# Tuning a minibinder against a Paenibacillus larvae heat shock protein

The starting design is a helical minibinder of 70 residues, set against a heat shock protein from Paenibacillus larvae. All structures and binding outcomes here are computed predictions, with no experiments behind them.

Target sequence: MKNQPLSSNINWKSIHAQANEVLGEDFWQDMAGLLPKNGPRIDVYQTEEEWWMSAELPGLYSAEQISLCVSGHGLVLRGELVRPFSVMDHQILRAERFFGPFECKVPFPAQSKLDFKEMTAHYYNGLLTVRIPLQQDQKETKIPIEFA

Starting binder: ESTKKRYLKRMAKLVKRLQKEYGDNDEVNEYLAELFVMIAKKFGDKPDEDMIKLLKQFPSIYYYFNFFLN

Folding the sequences together gives this model.
Amino acid sequence: MKNQPLSSNINWKSIHAQANEVLGEDFWQDMAGLLPKNGPRIDVYQTEEEWWMSAELPGLYSAEQISLCVSGHGLVLRGELVRPFSVMDHQILRAERFFGPFECKVPFPAQSKLDFKEMTAHYYNGLLTVRIPLQQDQKETKIPIEFA
Amino acid sequence: ESTKKRYLKRMAKLVKRLQKEYGDNDEVNEYLAELFVMIAKKFGDKPDEDMIKLLKQFPSIYYYFNFFLN
């Protein structure tokens, strides 16, 4: 399976501008409370041999702090990131990191056949890595021919 | 004509415009599916007959819609 072209083929600024124009301000005002919240940052990759995901989840010390499930046609990652120190709101001078409860739904590509029996999940250096091998599709087997 | 039907008409226009520009692109289809999910959640938690009829015209978007909604 060949890699897709560079992501520069998708102009997200243009897509958002078209969505704003076509859907209109009344749509966005109605949907304001339903807009996606910030959450852990997640990258997803698919090679010829596996699908895998990398999630930034800093500060975990126990697997019990998160839940990872296969649900329908994707992964559901749940948990909570907690500030390492107790602070009052007025003591916060800059708040760019995500803290709080989260639920991340990460879909699998529609055409992929994933081997969930070989799924692995590892947490190291603040990153959760989930790897799921693709099932091999063996439609043809060559029969060796012996010459003697 | 309800507000939901007006938003669905606008969504149909947006889908056609972006699919003309990007084809059947997974990242764009996921984005469009999330917009449909917002409409479904705003107006009743489940898609109505009109929304399902529209989504069936765009199977790749419908795939992500079902995962995100459930």

Binder helices 1 and 2 lie along the target's helical region, covering nonpolar residues such as I15, L23, F27 and M31. Binder helix 4 rests its aromatic side chains on the target's strands and loops, around H73 and P107.

Each variant mutates the parent sequence, meaning the best binder so far.

## K13E, N25D and I39M

Problem: K13 touches target V22, N25 grazes target I10, and I39 rests on target F27. What do two acids and a methionine change?

Solution: By the model, binding is about as likely as before, so the parent sequence stays. E13 and D25 keep the old contacts, while M39 also reaches target M31, with no evident net benefit.

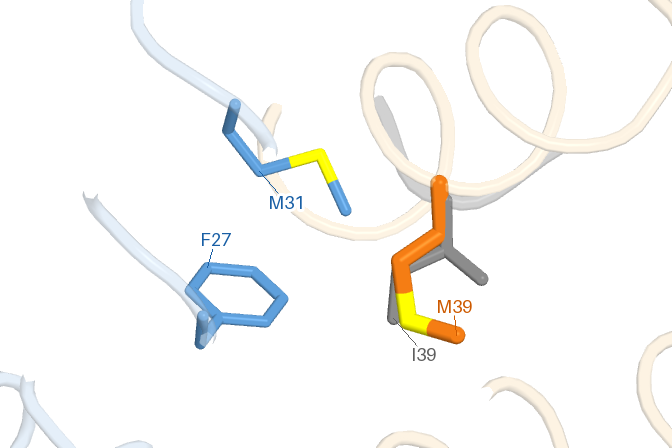
Binder I39M beside target F27 and M31, with the old side chain gray, the new one orange and target residues blue. Dashes in these pictures mark polar contacts in a single prediction; the text goes by what most predictions agree on, which may be fewer bonds.

## D26N, M38L and F58Y

Problem: M38 in helix 2 lies against target M31, L34 and L35, while binder D26 and F58 have no lasting target contact. How do these conservative mutations fare?

Solution: The model rates this variant more likely to bind, and it becomes the parent sequence. L38 holds the same patch, N26 meets target P109, and binder Y64 gains target P109 and A110. Y58 stays off the interface. Leucine's lower flexibility or the added loop contacts could explain the gain.

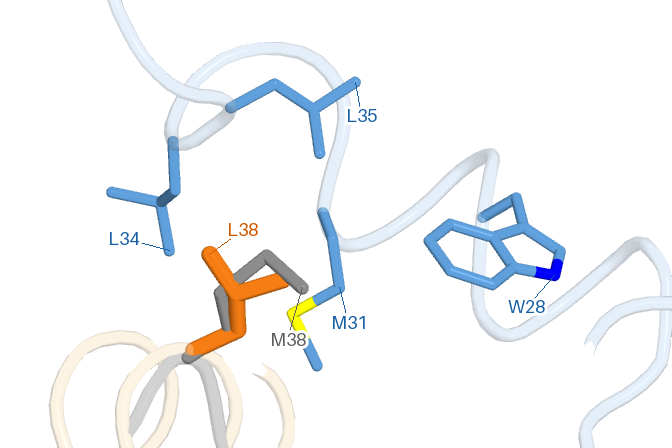
Binder M38L among target W28, M31, L34 and L35.

## K4Q, L35T and K42R

Problem: K4 has no steady partner, and L35 touches target W28. K42 lies along target D30, M31 and L34, hydrogen bonding to the D30 backbone. What follows from replacing all three?

Solution: Predicted binding becomes more likely, and all three mutations carry forward. R42 trades the backbone bond for a salt bridge with target D30, T35 touches target F27, and Q4 remains uninvolved. Binder F68 gains a backbone hydrogen bond to target K105. The charge pairing plausibly helps, though it is not tested alone.

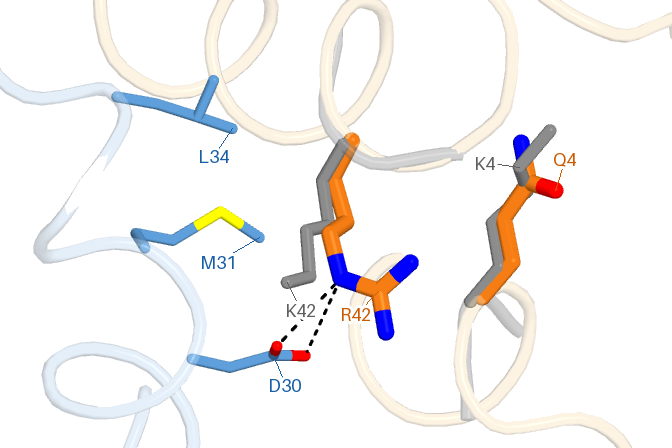
Binder K42R and K4Q, with target D30, M31 and L34.

## L38N and F67M

Problem: L38 covers target M31, L34 and L35. F67 in helix 4 spans target H73, G74, V76 and K105 through P107. Can asparagine and methionine stand in?

Solution: The variant is less likely to bind, by the model, and is dropped. N38 only brushes target M31 and L34, and M67 keeps just target G74, K105 and P107. Both patches probably suffer from thinner nonpolar coverage.

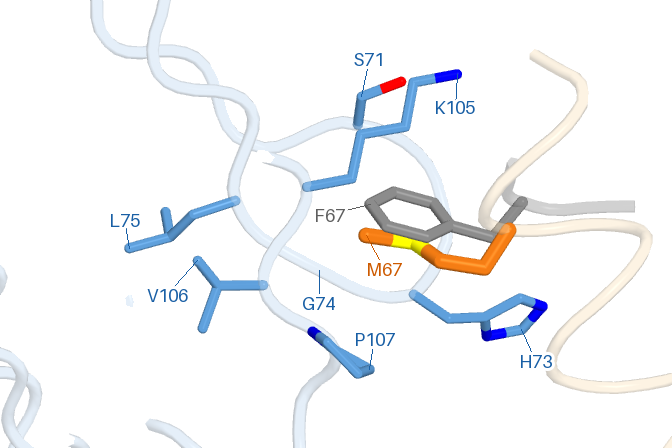
Binder F67M near target H73, G74 and K105 through P107.

## L38K and F68W

Problem: L38 sits on the target's M31 patch, while F68 touches target P107 and bonds through its backbone to target K105. What do lysine and tryptophan bring?

Solution: The computed chance of binding falls. K38 reaches target W28 but leaves L35, and W68 touches target K105 and P107 without the hydrogen bond. A charge on a greasy patch is a likely cost.

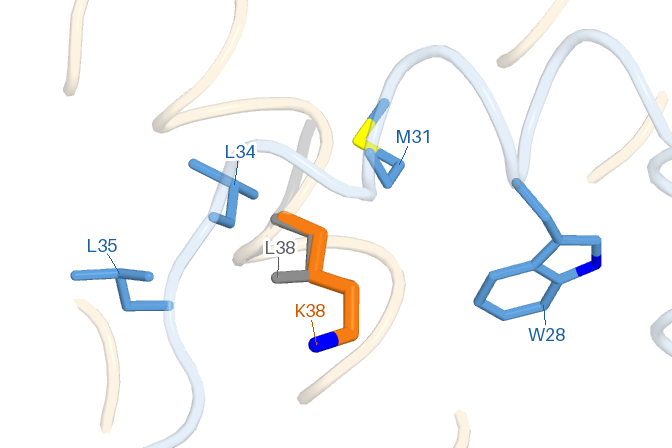
Binder L38K with target W28, M31, L34 and L35.

## N26T, E27T and F68M

Problem: N26 skims target P109 and A110, E27 contacts target I10 and W12, and F68 meets target K105 and P107. How do two threonines and a methionine compare?

Solution: This combination is predicted to be less likely to bind. T27 keeps its neighbors, but T26 loses contact and M68 retains only faint contact, without the backbone bond. The losses at 26 and 68 seem the likelier causes.

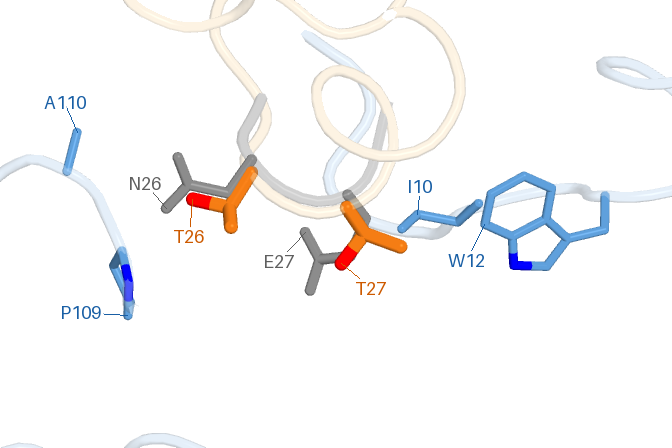
Binder E27T and N26T with target I10, W12, P109 and A110.

## Y7W and E30V

Problem: Y7 in helix 1 lies on target F27, D30 and M31 and hydrogen bonds to D30. Binder E30 touches target P107. What happens with a larger ring and a shorter side chain?

Solution: Binding is less likely in the model. W7 keeps the hydrogen bond but exchanges target M31 for D26, and V30 hardly reaches target P107. Either loss of nonpolar contact may matter.

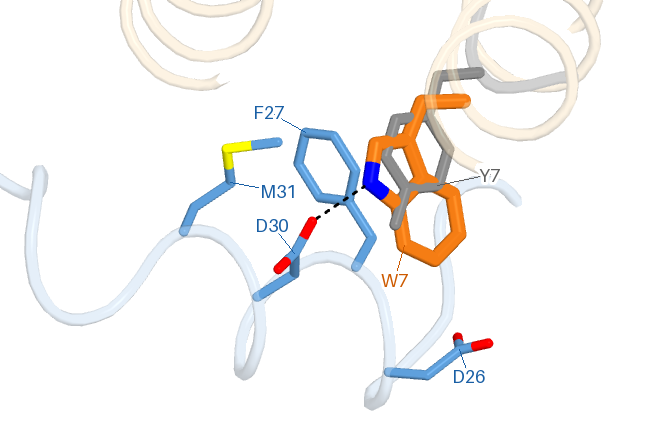
Binder Y7W beside target D26, F27, D30 and M31.

## L14W and Y63F

Problem: L14 nestles among target Q18, A19, V22 and L23. Y63 contacts target H73, P109 and A110 and hydrogen bonds to the target F108 backbone. What comes of enlarging one and removing the other's hydroxyl?

Solution: The model finds the variant less likely to bind. F63 loses the hydrogen bond and target P109. W14 keeps its partners, but binder R10, R17 and Y31 lose contacts, which suggests crowding.

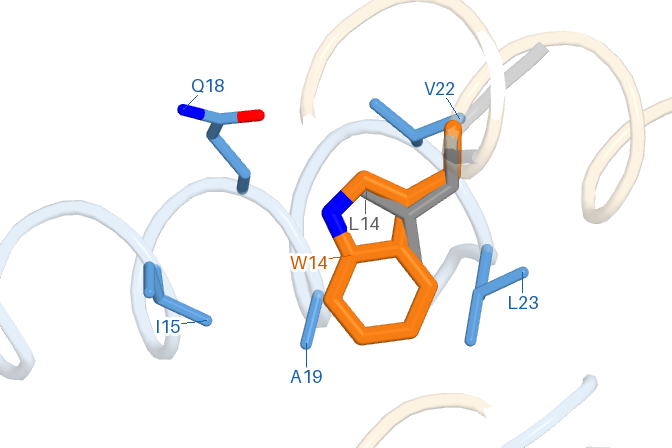
Binder L14W among target I15, Q18, A19, V22 and L23.

## R17I, R42V and F67H

Problem: R17 and R42 form salt bridges with target E21 and D30, respectively, and F67 covers the target's strands. How do isoleucine, valine and histidine do?

Solution: They lower the predicted likelihood of binding. Both salt bridges vanish, although V42 still touches target M31 and L34, and H67 has no stable contact. Lost charge pairing and lost ring packing may both contribute.

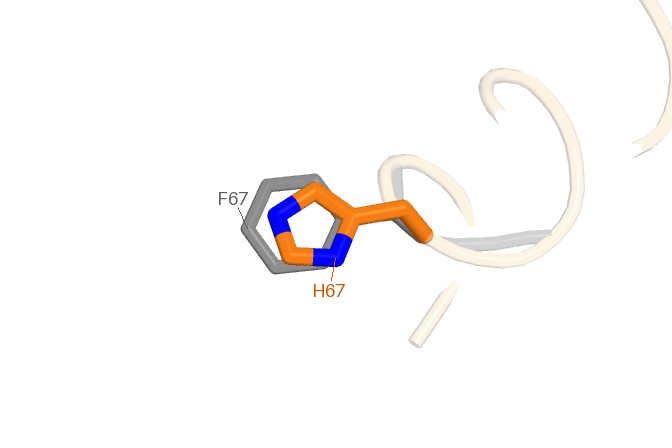
Binder F67H, with the old binder laid onto the new pose and no target residue close enough to draw.

## L14K, S60A and Y63F

Problem: L14 sits between target Q18, A19, V22 and L23, S60 grazes target A110, and Y63 bonds to target F108. What is the effect of mutating them together?

Solution: By the model, binding is far less likely. K14 keeps only target A19 and L23, A60 makes no steady contact, and F63 lacks the hydrogen bond. Y63F also appears in the milder setback with L14W, so a charge at 14 is a reasonable suspect.

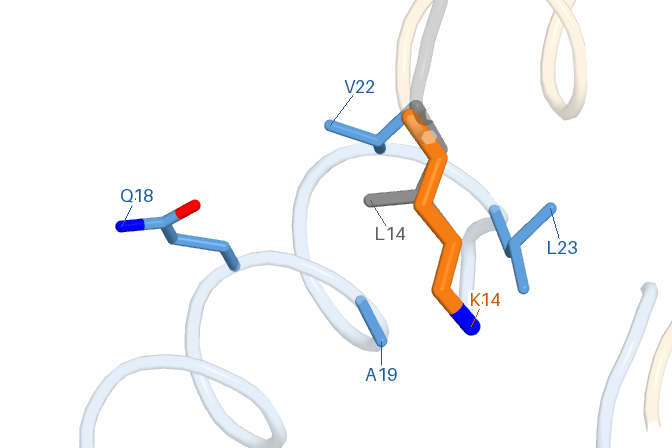
Binder L14K against target Q18, A19, V22 and L23.

## N26I, E27L and K41Y

Problem: In helix 2, N26 brushes target P109 and A110, E27 meets target I10 and W12, and K41 skims target L34. What do more hydrophobic residues do here?

Solution: The result is computed as less likely to bind. L27 and Y41 preserve the old contacts, but I26 disengages and binder Y64 loses its packing and hydrogen bond with target A110. As with N26T, the hold on that loop appears looser.

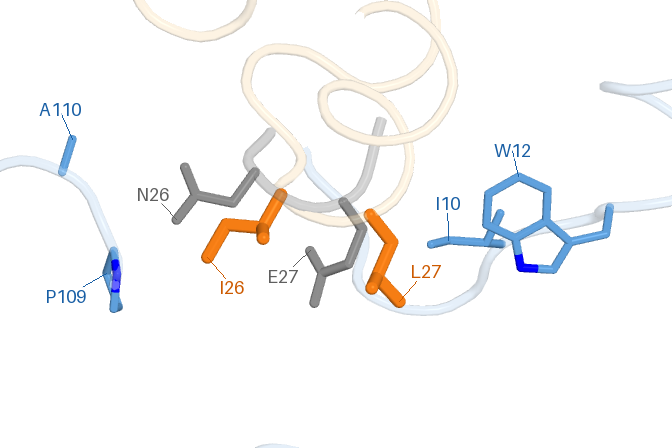
Binder E27L and N26I near target I10, W12, P109 and A110.

## Y7L and Y63F

Problem: Y7 hydrogen bonds to target D30, and Y63 to the target F108 backbone. How does the binder fare with nonpolar replacements?

Solution: It is far less likely to bind, according to the model. Both bonds disappear, and L7 touches only target F27. Binder R10 and R42 also lose their salt bridges to target D26 and D30, so a large ring at 7 may help organize its neighbors.

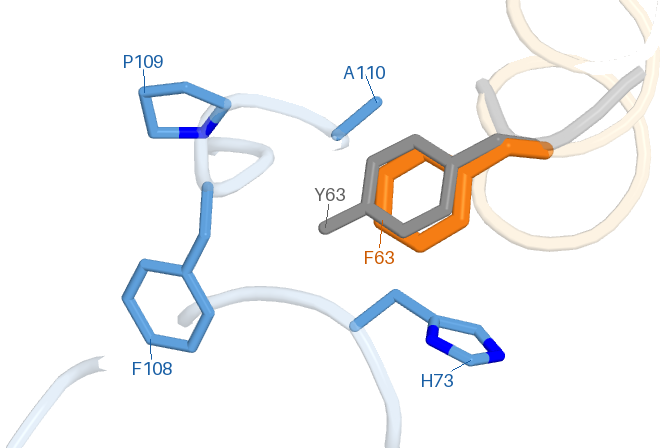
Binder Y63F with target H73, F108, P109 and A110.

## L18F and E21L

Problem: In helix 1, L18 touches target I15 and E21 hydrogen bonds to target Q18. What do phenylalanine and leucine offer?

Solution: The predicted chance of binding is essentially unchanged, and the parent sequence stands. F18 adds contact with target Q18, while L21 only grazes it. New packing may offset the lost hydrogen bonding.

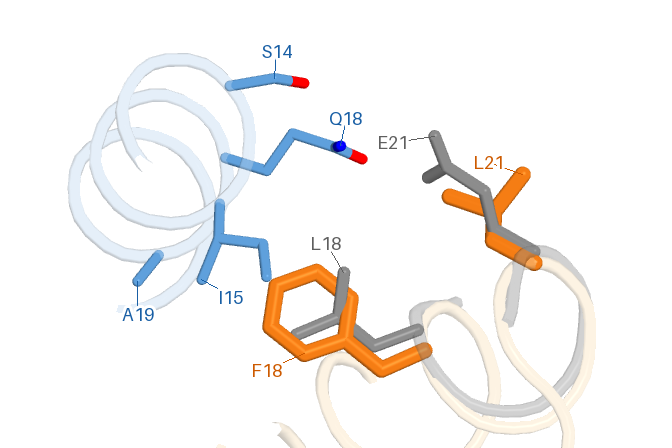
Binder L18F and E21L beside target S14, I15, Q18 and A19.

## E27V and N66D

Problem: E27 lies against target I10 and W12, while N66 in helix 4 has no regular partner. What do valine and aspartate change?

Solution: This variant is more likely to bind, by the model, and becomes the parent sequence. V27 keeps the same partners, D66 lightly touches target H73, and binder V28 loses target I10. These contacts do not explain the gain, though valine may suit the nonpolar neighbors.

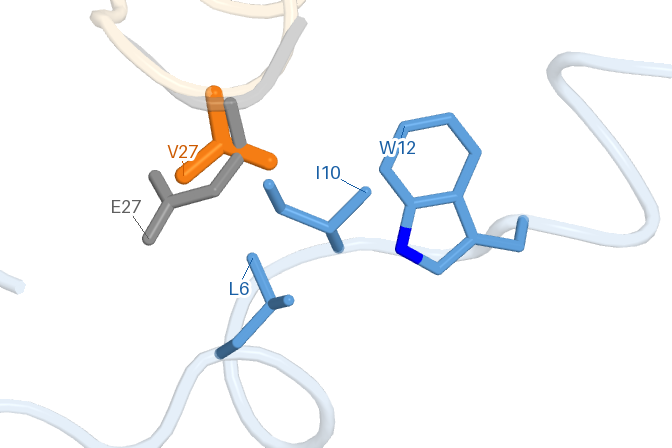
Binder E27V with target L6, I10 and W12.

## R10Q, L14D and F67Y

Problem: R10 forms a salt bridge with target D26 and bonds to the target L23 backbone. L14 rests on the same target helix, and F67 on the strands. What results from these polar replacements?

Solution: The modelled likelihood of binding drops sharply. Q10 loses both polar links, and D14 retains only target V22. Y67 bonds to the target L75 backbone but leaves V76 and V106. As with lysine, charge at 14 probably suits the site poorly.

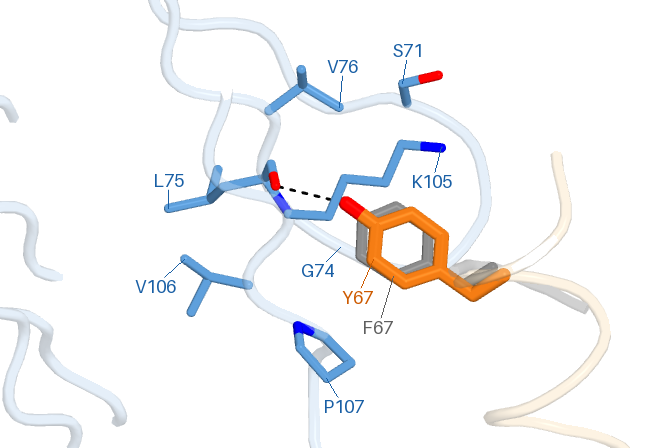
Binder F67Y near target G74, L75, V76 and K105 through P107.

## R42K, Y63K and F67Y

Problem: R42 pairs with target D30, Y63 holds the target loop at F108 through A110, and F67 reaches target V76 and V106. How do two lysines and a tyrosine perform?

Solution: The model makes binding less likely. K42 swaps the salt bridge for a backbone bond, and K63 touches only target H73. Y67 again bonds to target L75 and loses the valines. The new bonds apparently cannot repay these losses.

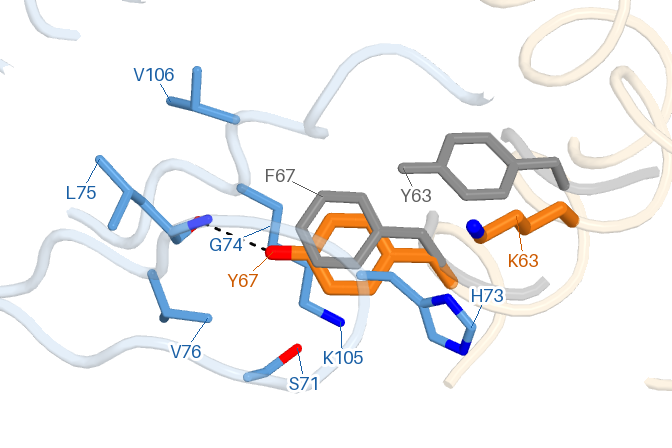
Binder F67Y and Y63K with target H73 through V76, K105 and V106.

## The resulting design

The best design comes from the E27V and N66D variant and is predicted to be far more likely to bind than the start. It carries K4Q, D26N, E27V, L35T, M38L, K42R, F58Y and N66D.

Final binder: ESTQKRYLKRMAKLVKRLQKEYGDNNVVNEYLAETFVLIAKRFGDKPDEDMIKLLKQYPSIYYYFDFFLN

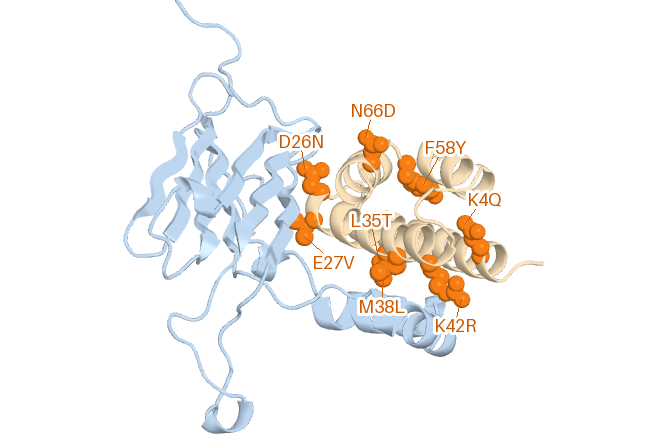
The final complex, with the target pale blue, the binder pale orange and side chains that differ from the start as orange spheres.

## What this target wants

Every variant combines mutations, so preferences at single positions are inferences.

Along the target's helices, the predictions favor leucine at binder positions 14 and 38, on the nonpolar patches around target L23 and M31. They favor tyrosine at 7, which both packs and hydrogen bonds, and arginines at 10, 17 and 42, facing target D26, E21 and D30.

On the strands and loops, they favor binder Y63, whose hydroxyl can bond to the target backbone, and binder F67, whose plain ring reaches target V76 and V106. Binder N26, Y64 and F68 support this patch.

Binder positions 13, 18, 21, 25 and 39 appear to tolerate the changes tried. The predictions disfavor charge or extra bulk at 14, polar side chains at 38, and replacing the aromatic residues at 7, 63, 67 and 68, even with other rings.